# Side-chain replacements in a minibinder for a Sphingomonas DUF6894 protein

This site on the DUF6894 domain-containing protein from Sphingomonas posed a problem of mixed chemistry. Aromatic and aliphatic side chains lay among carboxylates, amides and arginines, so a binder had to cover nonpolar surface without stranding polar groups away from water. All structures and binding effects described here were computed, and none was measured.

Target sequence: MPRWYFHLYQAGDLLLDPEGVEIADLAEVRTRAVAWARDIIAADARNGALYLDTRLCVADDRGATVLDIAFADAIAVVPGRDTVA

Starting minibinder, 92 residues: SRLESYRDELRDKAKSDPNYAILYGYVDLVLRGGPDDPDFDFSADSSNLEEVRRYAEDLKDVDESGMIIAERYLLRKARDSAEKYLARLEAQ

Structure prediction before any mutation:
């Protein structure tokens, strides 16, 4: 089963995935990557912040990036109904 | 005291659900010393400082084996927040 490495880039800092995860195919990799990005966004939102320029990058076992998800693309920000501007 | 009640609730959940240990460390430390709460005063209660030290030490002992990226992120944030917060409390 292929192994994929989920690296996080935030504000110039890298959080490296040293172990990787065995996942059957790239479609499932994308589903999990979006779900995990949303988990991080939710935790940051609970602490009062959104870091939407964060990126989750998935590499294969050769180190080639196969998926690059910006947090801004992992969620939809829906403006309030009665914005004051 | 509201912060203390919230912290105690999360601590109790962490005793019966290991997934709450990471969340407890991150959220409790930030809530106790969050930069946006000017009414919060840790300097008046030495037991709060000792609890922060204990949680910071417990966070260092968390085993990262098998963690997914979201869990590693939360742990890094909790550890960073704990160290910064201890430095502020000890400097006062």
């Amino acid at each position: 089963m292929p192994r994929w490495y989920f690296h996080l880039y935030q504000a110039g800092d890298l959080l490296l995935d040293p172990e990787g995860v065995e996942i059957a195919d790239l479609a499932e990799v994308r589903t999990r990557a979006v779900a995990w990005a949303r988990d991080i966004i939710a935790a940051d939102a609970r602490n009062g912040a959104l870091y939407l320029d964060t990126r989750l990058c998935v590499a294969d076992d050769r180190g080639a990036t196969v998926l690059d998800i910006a947090f801004a693309d992992a969620i939809a920000v829906v403006p309030g109904r009665d914005t004051v501007a | 005291s509201r912060l203390e009640s919230y912290r105690d609730e999360l601590r109790d959940k962490a005793k019966s659900d290991p997934n709450y240990a990471i969340l407890y460390g991150y959220v409790d430390l930030v809530l106790r010393g969050g930069p946006d709460d000017p009414d919060f005063d840790f300097s008046a209660d030495s037991s709060n400082l000792e609890e922060v030290r204990r949680y910071a030490e417990d966070l260092k002992d968390v085993d990262e084996s098998g963690m997914i990226i979201a869990e590693r992120y939360l742990l890094r944030k909790a550890r960073d927040s704990a160290e910064k917060y201890l430095a502020r409390l000890e400097a006062q």

Initially, binder Ile69 lay against target Phe6, Leu8, Leu15, Trp36 and Leu56, while binder Tyr73 hydrogen-bonded to target Gln10 and Asp44. Each design was made from, and compared with, the best so far, called the template. Below, residues belong to the binder unless labelled as the target's.

## Ile68→Asn

Loop residue Ile68 rested on target Trp36. Its replacement was predicted to stabilize the complex and entered the template. Asn68 kept that contact, and its amide perhaps suited a partly exposed position better.

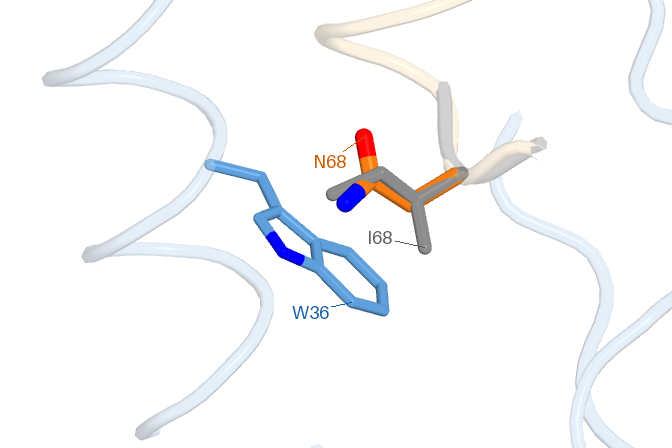
Ile68→Asn beside target Trp36, with the old side chain gray, the new one orange and target residues blue. Each close-up shows one of several predicted models, with close polar atoms joined by dashes; the description keeps to bonds found in a majority of the models.

## Val30→Ile

Val30, in helix 2, grazed target Asn47. The design matched the template in silico and was not kept. The larger Ile30 still only brushed that residue, although Leu31 reached target Arg46.

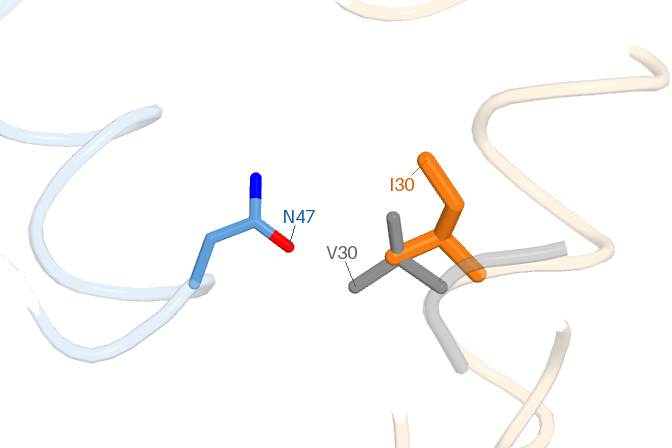
Val30→Ile near target Asn47, with the old binder superimposed on the new pose.

## Ser65→Arg

Loop residue Ser65 lay marginally against target Glu19. Predicted stability hardly changed, and the template stood. Despite its complementary charge, Arg65 formed no salt bridge.

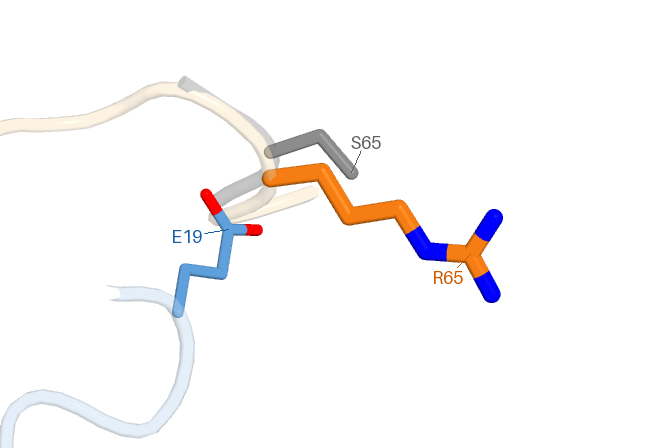
Ser65→Arg beside target Glu19.

## Tyr6→Leu and Asn68→Ser

Tyr6, in helix 1, lacked a steady partner, while Asn68 touched target Trp36. The pair performed comparably in silico and was set aside. Ser68 retained the contact, Leu6 met target Asp39 and Arg2 engaged the same target helix. Arg72 lost its salt bridge to target Glu19, possibly offsetting those gains.

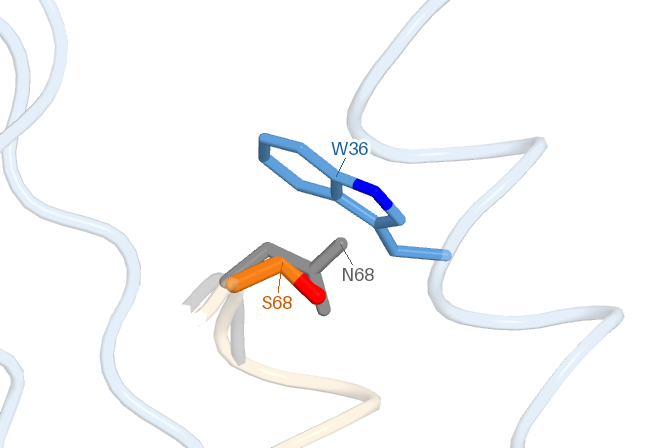
Asn68→Ser beside target Trp36.

## Tyr26→Phe, Glu64→Asp and Ala70→Ile

Tyr26 in helix 2 hydrogen-bonded to target Asn47, loop residue Glu64 grazed target Glu19, and Ala70 in helix 4 touched target Ile40. The design greatly underperformed in silico, yielding no reliable binding geometry. The missing hydroxyl or crowding at position 70 could have contributed.

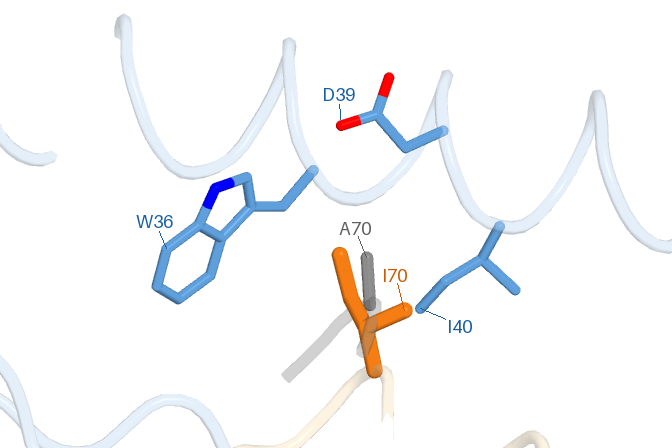
Ala70→Ile among target Trp36, Asp39 and Ile40.

## Asp12→Glu, Leu31→Thr and Ser65→Arg

Asp12 in helix 1 and Leu31 in helix 2 had no persistent contacts, and Ser65 skimmed target Glu19. Together, the replacements outperformed the template in silico and were carried forward. Thr31 met target Arg46 and Tyr6 reached target Ala43, whereas Glu12 stayed unengaged and Arg65 marginal. Closer packing along that target helix plausibly helped, though no single replacement could be credited.

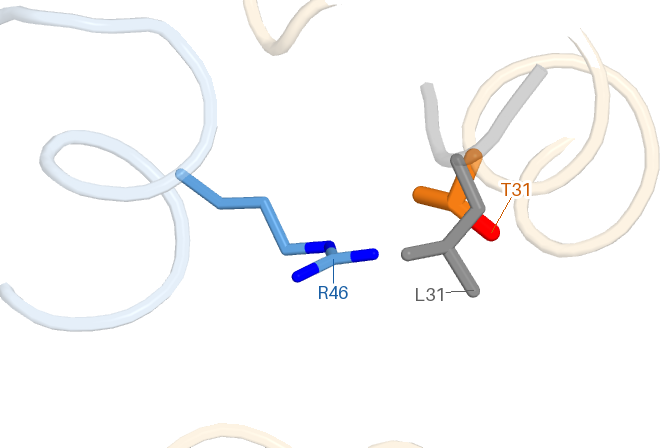
Leu31→Thr near target Arg46, with the old binder superimposed.

## Arg2→Ser

Arg2, in helix 1, sat near the similarly charged target Arg38. The replacement was computed to be roughly neutral and was not adopted. Ser2 made no lasting contact, suggesting that the repulsion had cost little.

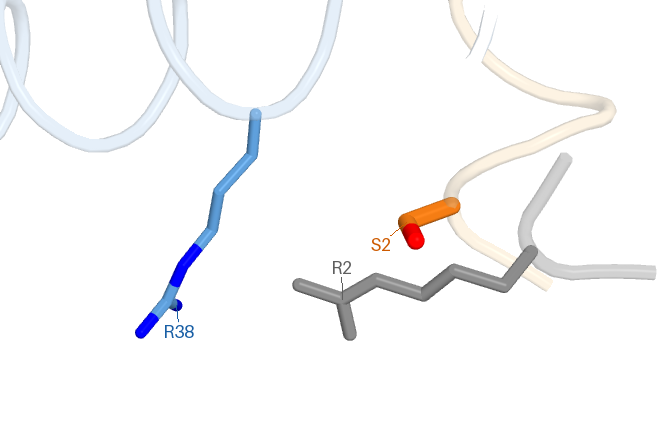
Arg2→Ser near target Arg38.

## Ile69→Val and Tyr73→Phe

In helix 4, Ile69 occupied the target's hydrophobic cluster, while Tyr73 combined its hydrogen bonds with packing against target Leu8 and Ile40. Trimming both was predicted to destabilize the complex severely, and the binder could not be placed with confidence. Reduced nonpolar burial, lost hydrogen bonds or both were probably responsible.

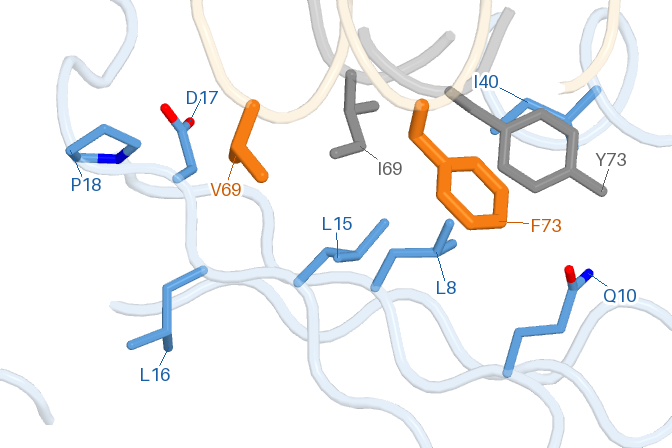
Ile69→Val and Tyr73→Phe with target residues including Leu8, Gln10, Leu15 and Ile40.

## Lys60→Arg

Lys60, in helix 3, had no regular contact with the target. The design underperformed in silico. Arg60 was equally unengaged and Tyr6 lost target Ala43, but the contacts offered no clear explanation.

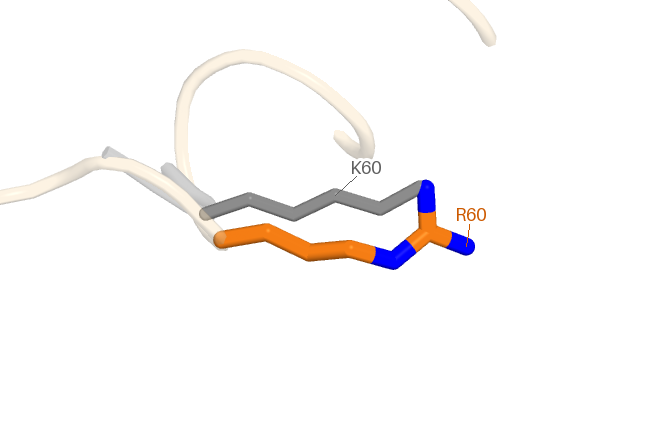
Lys60→Arg, with no target residue close enough to draw.

## Tyr6→Ile, Arg65→Pro and Arg76→Phe

Tyr6 covered target Asp39, Ala42 and Ala43, Arg65 grazed target Glu19, and Arg76 in helix 4 lay on target Leu15. The combination was predicted to destabilize the complex strongly. Ile6 retained only target Asp39, Pro65 remained marginal and Phe76 shifted to target Asp13. Ala70 left target Ile40 and Arg72 lost its salt bridge, suggesting that helix 4 had been displaced.

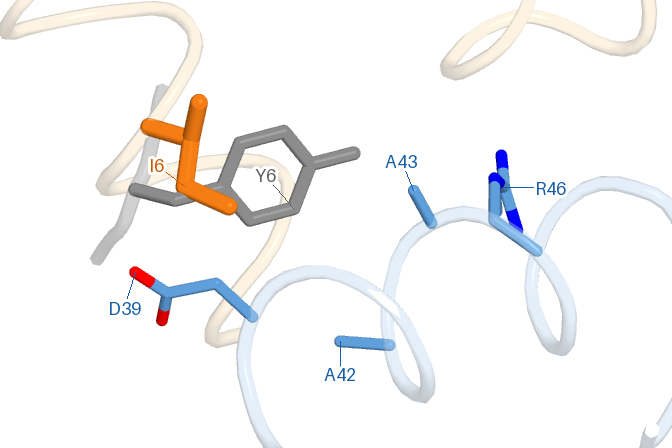
Tyr6→Ile opposite target Asp39, Ala42, Ala43 and Arg46.

## Asp36→Glu, Gly66→Phe and Ala70→Met

In the loops, Asp36 brushed target Arg46 and the Gly66 backbone hydrogen-bonded to target Glu19. Ala70 nestled against target Trp36 and Ile40. The design underperformed badly in silico, with no dependable pose. Added bulk at position 66 or 70 may have prevented close approach.

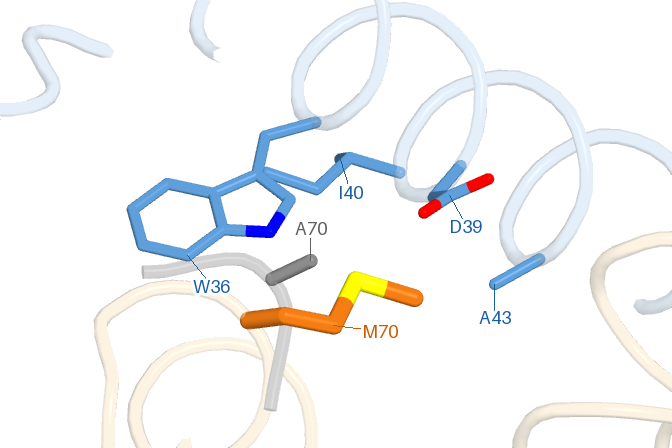
Ala70→Met among target Trp36, Asp39, Ile40 and Ala43.

## Leu3→Gly and Gly66→Thr

Leu3, in helix 1, touched target Ala42, and Gly66 bonded to target Glu19. Predicted stability was essentially unchanged, so the template remained. Both contacts and the Arg72 salt bridge disappeared, implying that they were dispensable here.

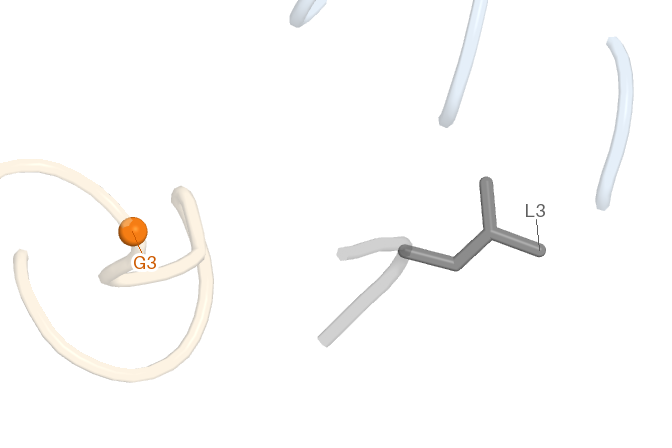
Leu3→Gly, with the old binder superimposed and no target residue close enough to draw.

## Tyr6→Ile, Asp37→Asn and Lys77→Pro

Tyr6 covered target Asp39, Ala42 and Ala43, loop residue Asp37 was unengaged, and Lys77 skimmed target Gln10 and Asp44. The replacements were predicted to destabilize the complex. Ile6 kept only target Asp39, Pro77 grazed target Asn47 and the Arg72 salt bridge broke. Reduced packing or proline strain in helix 4 may have outweighed new hydrogen bonds from Arg2 and Val30.

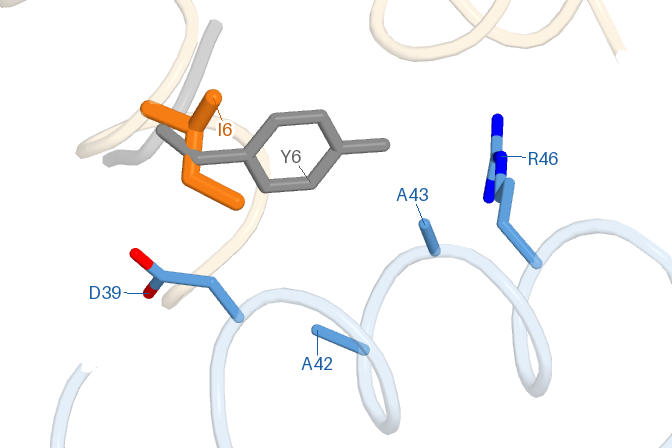
Tyr6→Ile beside target Asp39, Ala42, Ala43 and Arg46.

## Tyr6→Phe and Val30→Ile

Tyr6 again lay across target Asp39, Ala42 and Ala43, while Val30 now lacked a steady partner. This design outperformed the template in silico and succeeded it. Phe6 kept target Asp39, while Ile30 packed against target Ala43 and made a backbone hydrogen bond to target Arg46. Leu3 also reached target Ala43, Arg2 bonded to the backbone of target Ala35, and Tyr26 bonded to target Asn47. Because Ile30 alone had been neutral earlier, this apparently better seating probably depended on Phe6 or the intervening replacements.

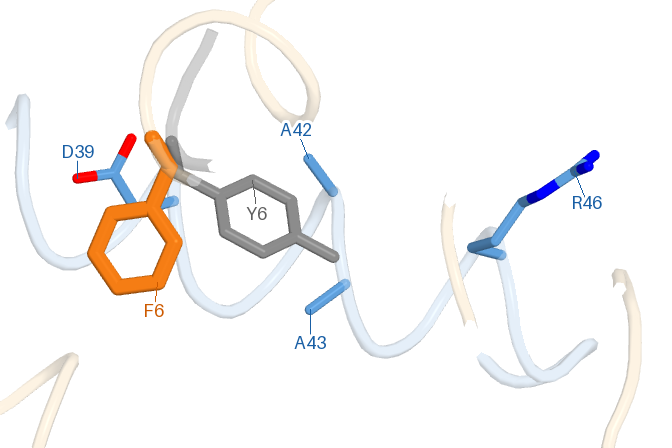
Tyr6→Phe opposite target Asp39, Ala42, Ala43 and Arg46.

## Arg2→Glu, Phe6→Leu and Pro35→Gly

Arg2 now contacted target Ala35, Arg38 and Ala42 and formed a salt bridge with target Asp39, which Phe6 also touched. Loop residue Pro35 was unengaged. The design underperformed in silico. Leu6 preserved its contact and Gly35 gained a backbone bond to target Arg46, but Glu2 placed negative charge beside target Asp39, a likely penalty.

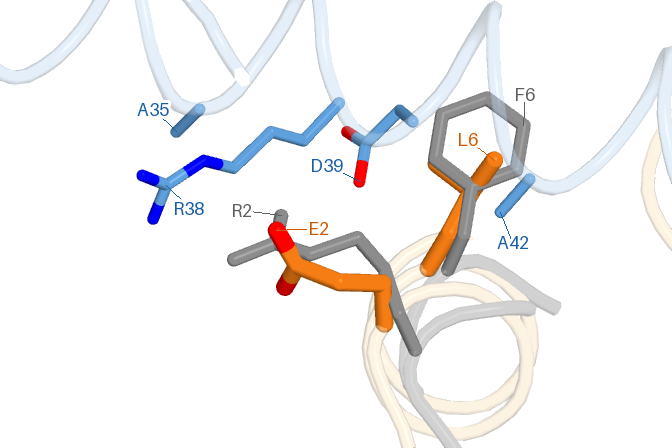
Arg2→Glu and Phe6→Leu near target Ala35, Arg38, Asp39 and Ala42.

## Ala70→Pro and Tyr85→Arg

Ala70 adjoined target Trp36 and Ile40, while Tyr85, farther along helix 4, had no steady partner. The pair was predicted to destabilize the complex greatly. Pro70 added target Asp39 and Arg85 remained unengaged, but Arg2 lost target Ala42 and Arg65 its packing against target Glu19. Proline's constrained backbone may have altered how the helix sat.

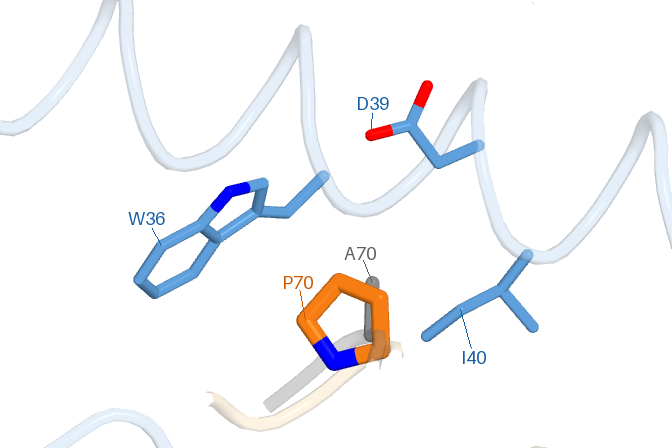
Ala70→Pro among target Trp36, Asp39 and Ile40.

## Arg65→Ser

Arg65 had by now settled against target Glu19. The reversion underperformed in silico. Ser65 only grazed that residue, Arg2 lost packing, and Arg7 and Glu9 approached like charges on the target. Since the opposite replacement had been neutral earlier, arginine's value seemed to depend on the surrounding interface.

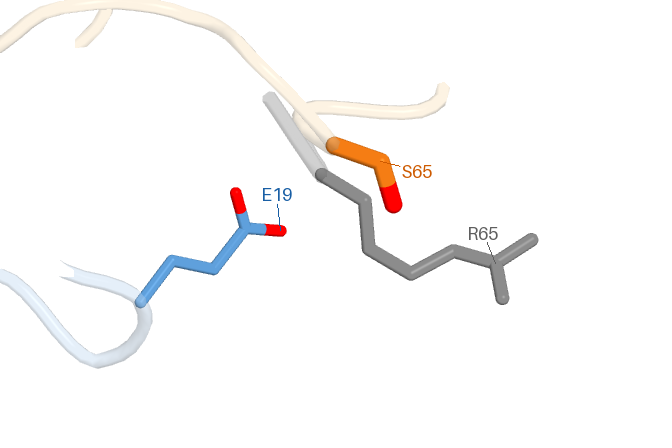
Arg65→Ser beside target Glu19.

## Arg2→Ser, Leu49→Ile and Ala70→Pro

Arg2 bonded to target Ala35 and Asp39, Leu49 in helix 3 was unengaged, and Ala70 touched target Trp36 and Ile40. These replacements were predicted to destabilize the complex. Neither Ser2 nor Ile49 held a contact, Pro70 again added target Asp39, and Ile69 lost target Leu8. Both the proline and the removal of a now well-connected arginine were plausible causes.

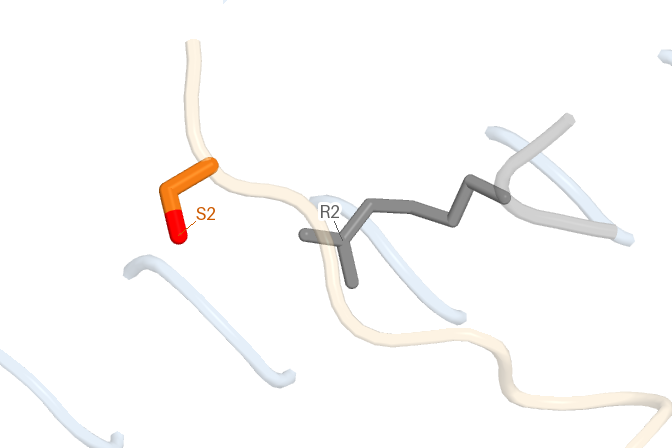
Arg2→Ser, with the old binder superimposed and no target residue close enough to draw.

## What the predictions favored

The best design arose from Tyr6→Phe with Val30→Ile and also carried Asp12→Glu, Leu31→Thr, Ser65→Arg and Ile68→Asn. It far outperformed the starting design in silico, with a confidently predicted interface.

Final sequence: SRLESFRDELREKAKSDPNYAILYGYVDLITRGGPDDPDFDFSADSSNLEEVRRYAEDLKDVDERGMNIAERYLLRKARDSAEKYLARLEAQ

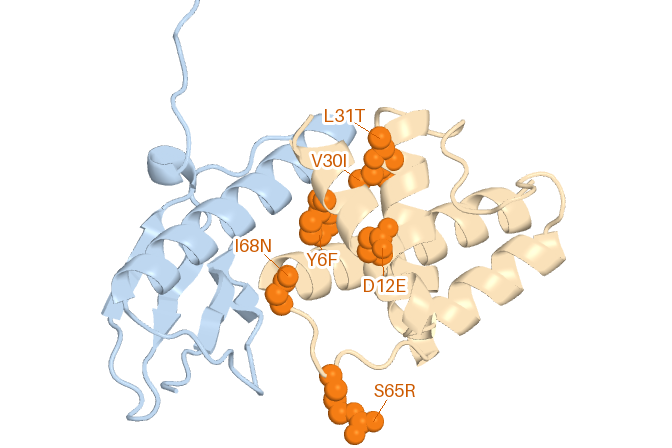
The final complex, with the target pale blue, the binder pale orange and side chains differing from the start as orange spheres.

The predictions favored an anchor on helix 4: a branched hydrophobe, Ile69, in the target's nonpolar cluster, a small Ala70 against target Trp36 and Ile40, and a hydroxyl-bearing ring, Tyr73, reaching target Gln10 and Asp44. Around it, they favored polar Asn68, Phe6 against target Asp39, Ile30 and Thr31 along target Ala43 and Arg46, and Tyr26 bonded to target Asn47. Arginines at positions 2 and 65 appeared useful once they engaged the target's acidic residues.

Designs that trimmed positions 69 and 73 together, enlarged position 70, put isoleucine at position 6 or introduced proline into helix 4 were disfavored in silico, although each of these warnings rested on combined replacements.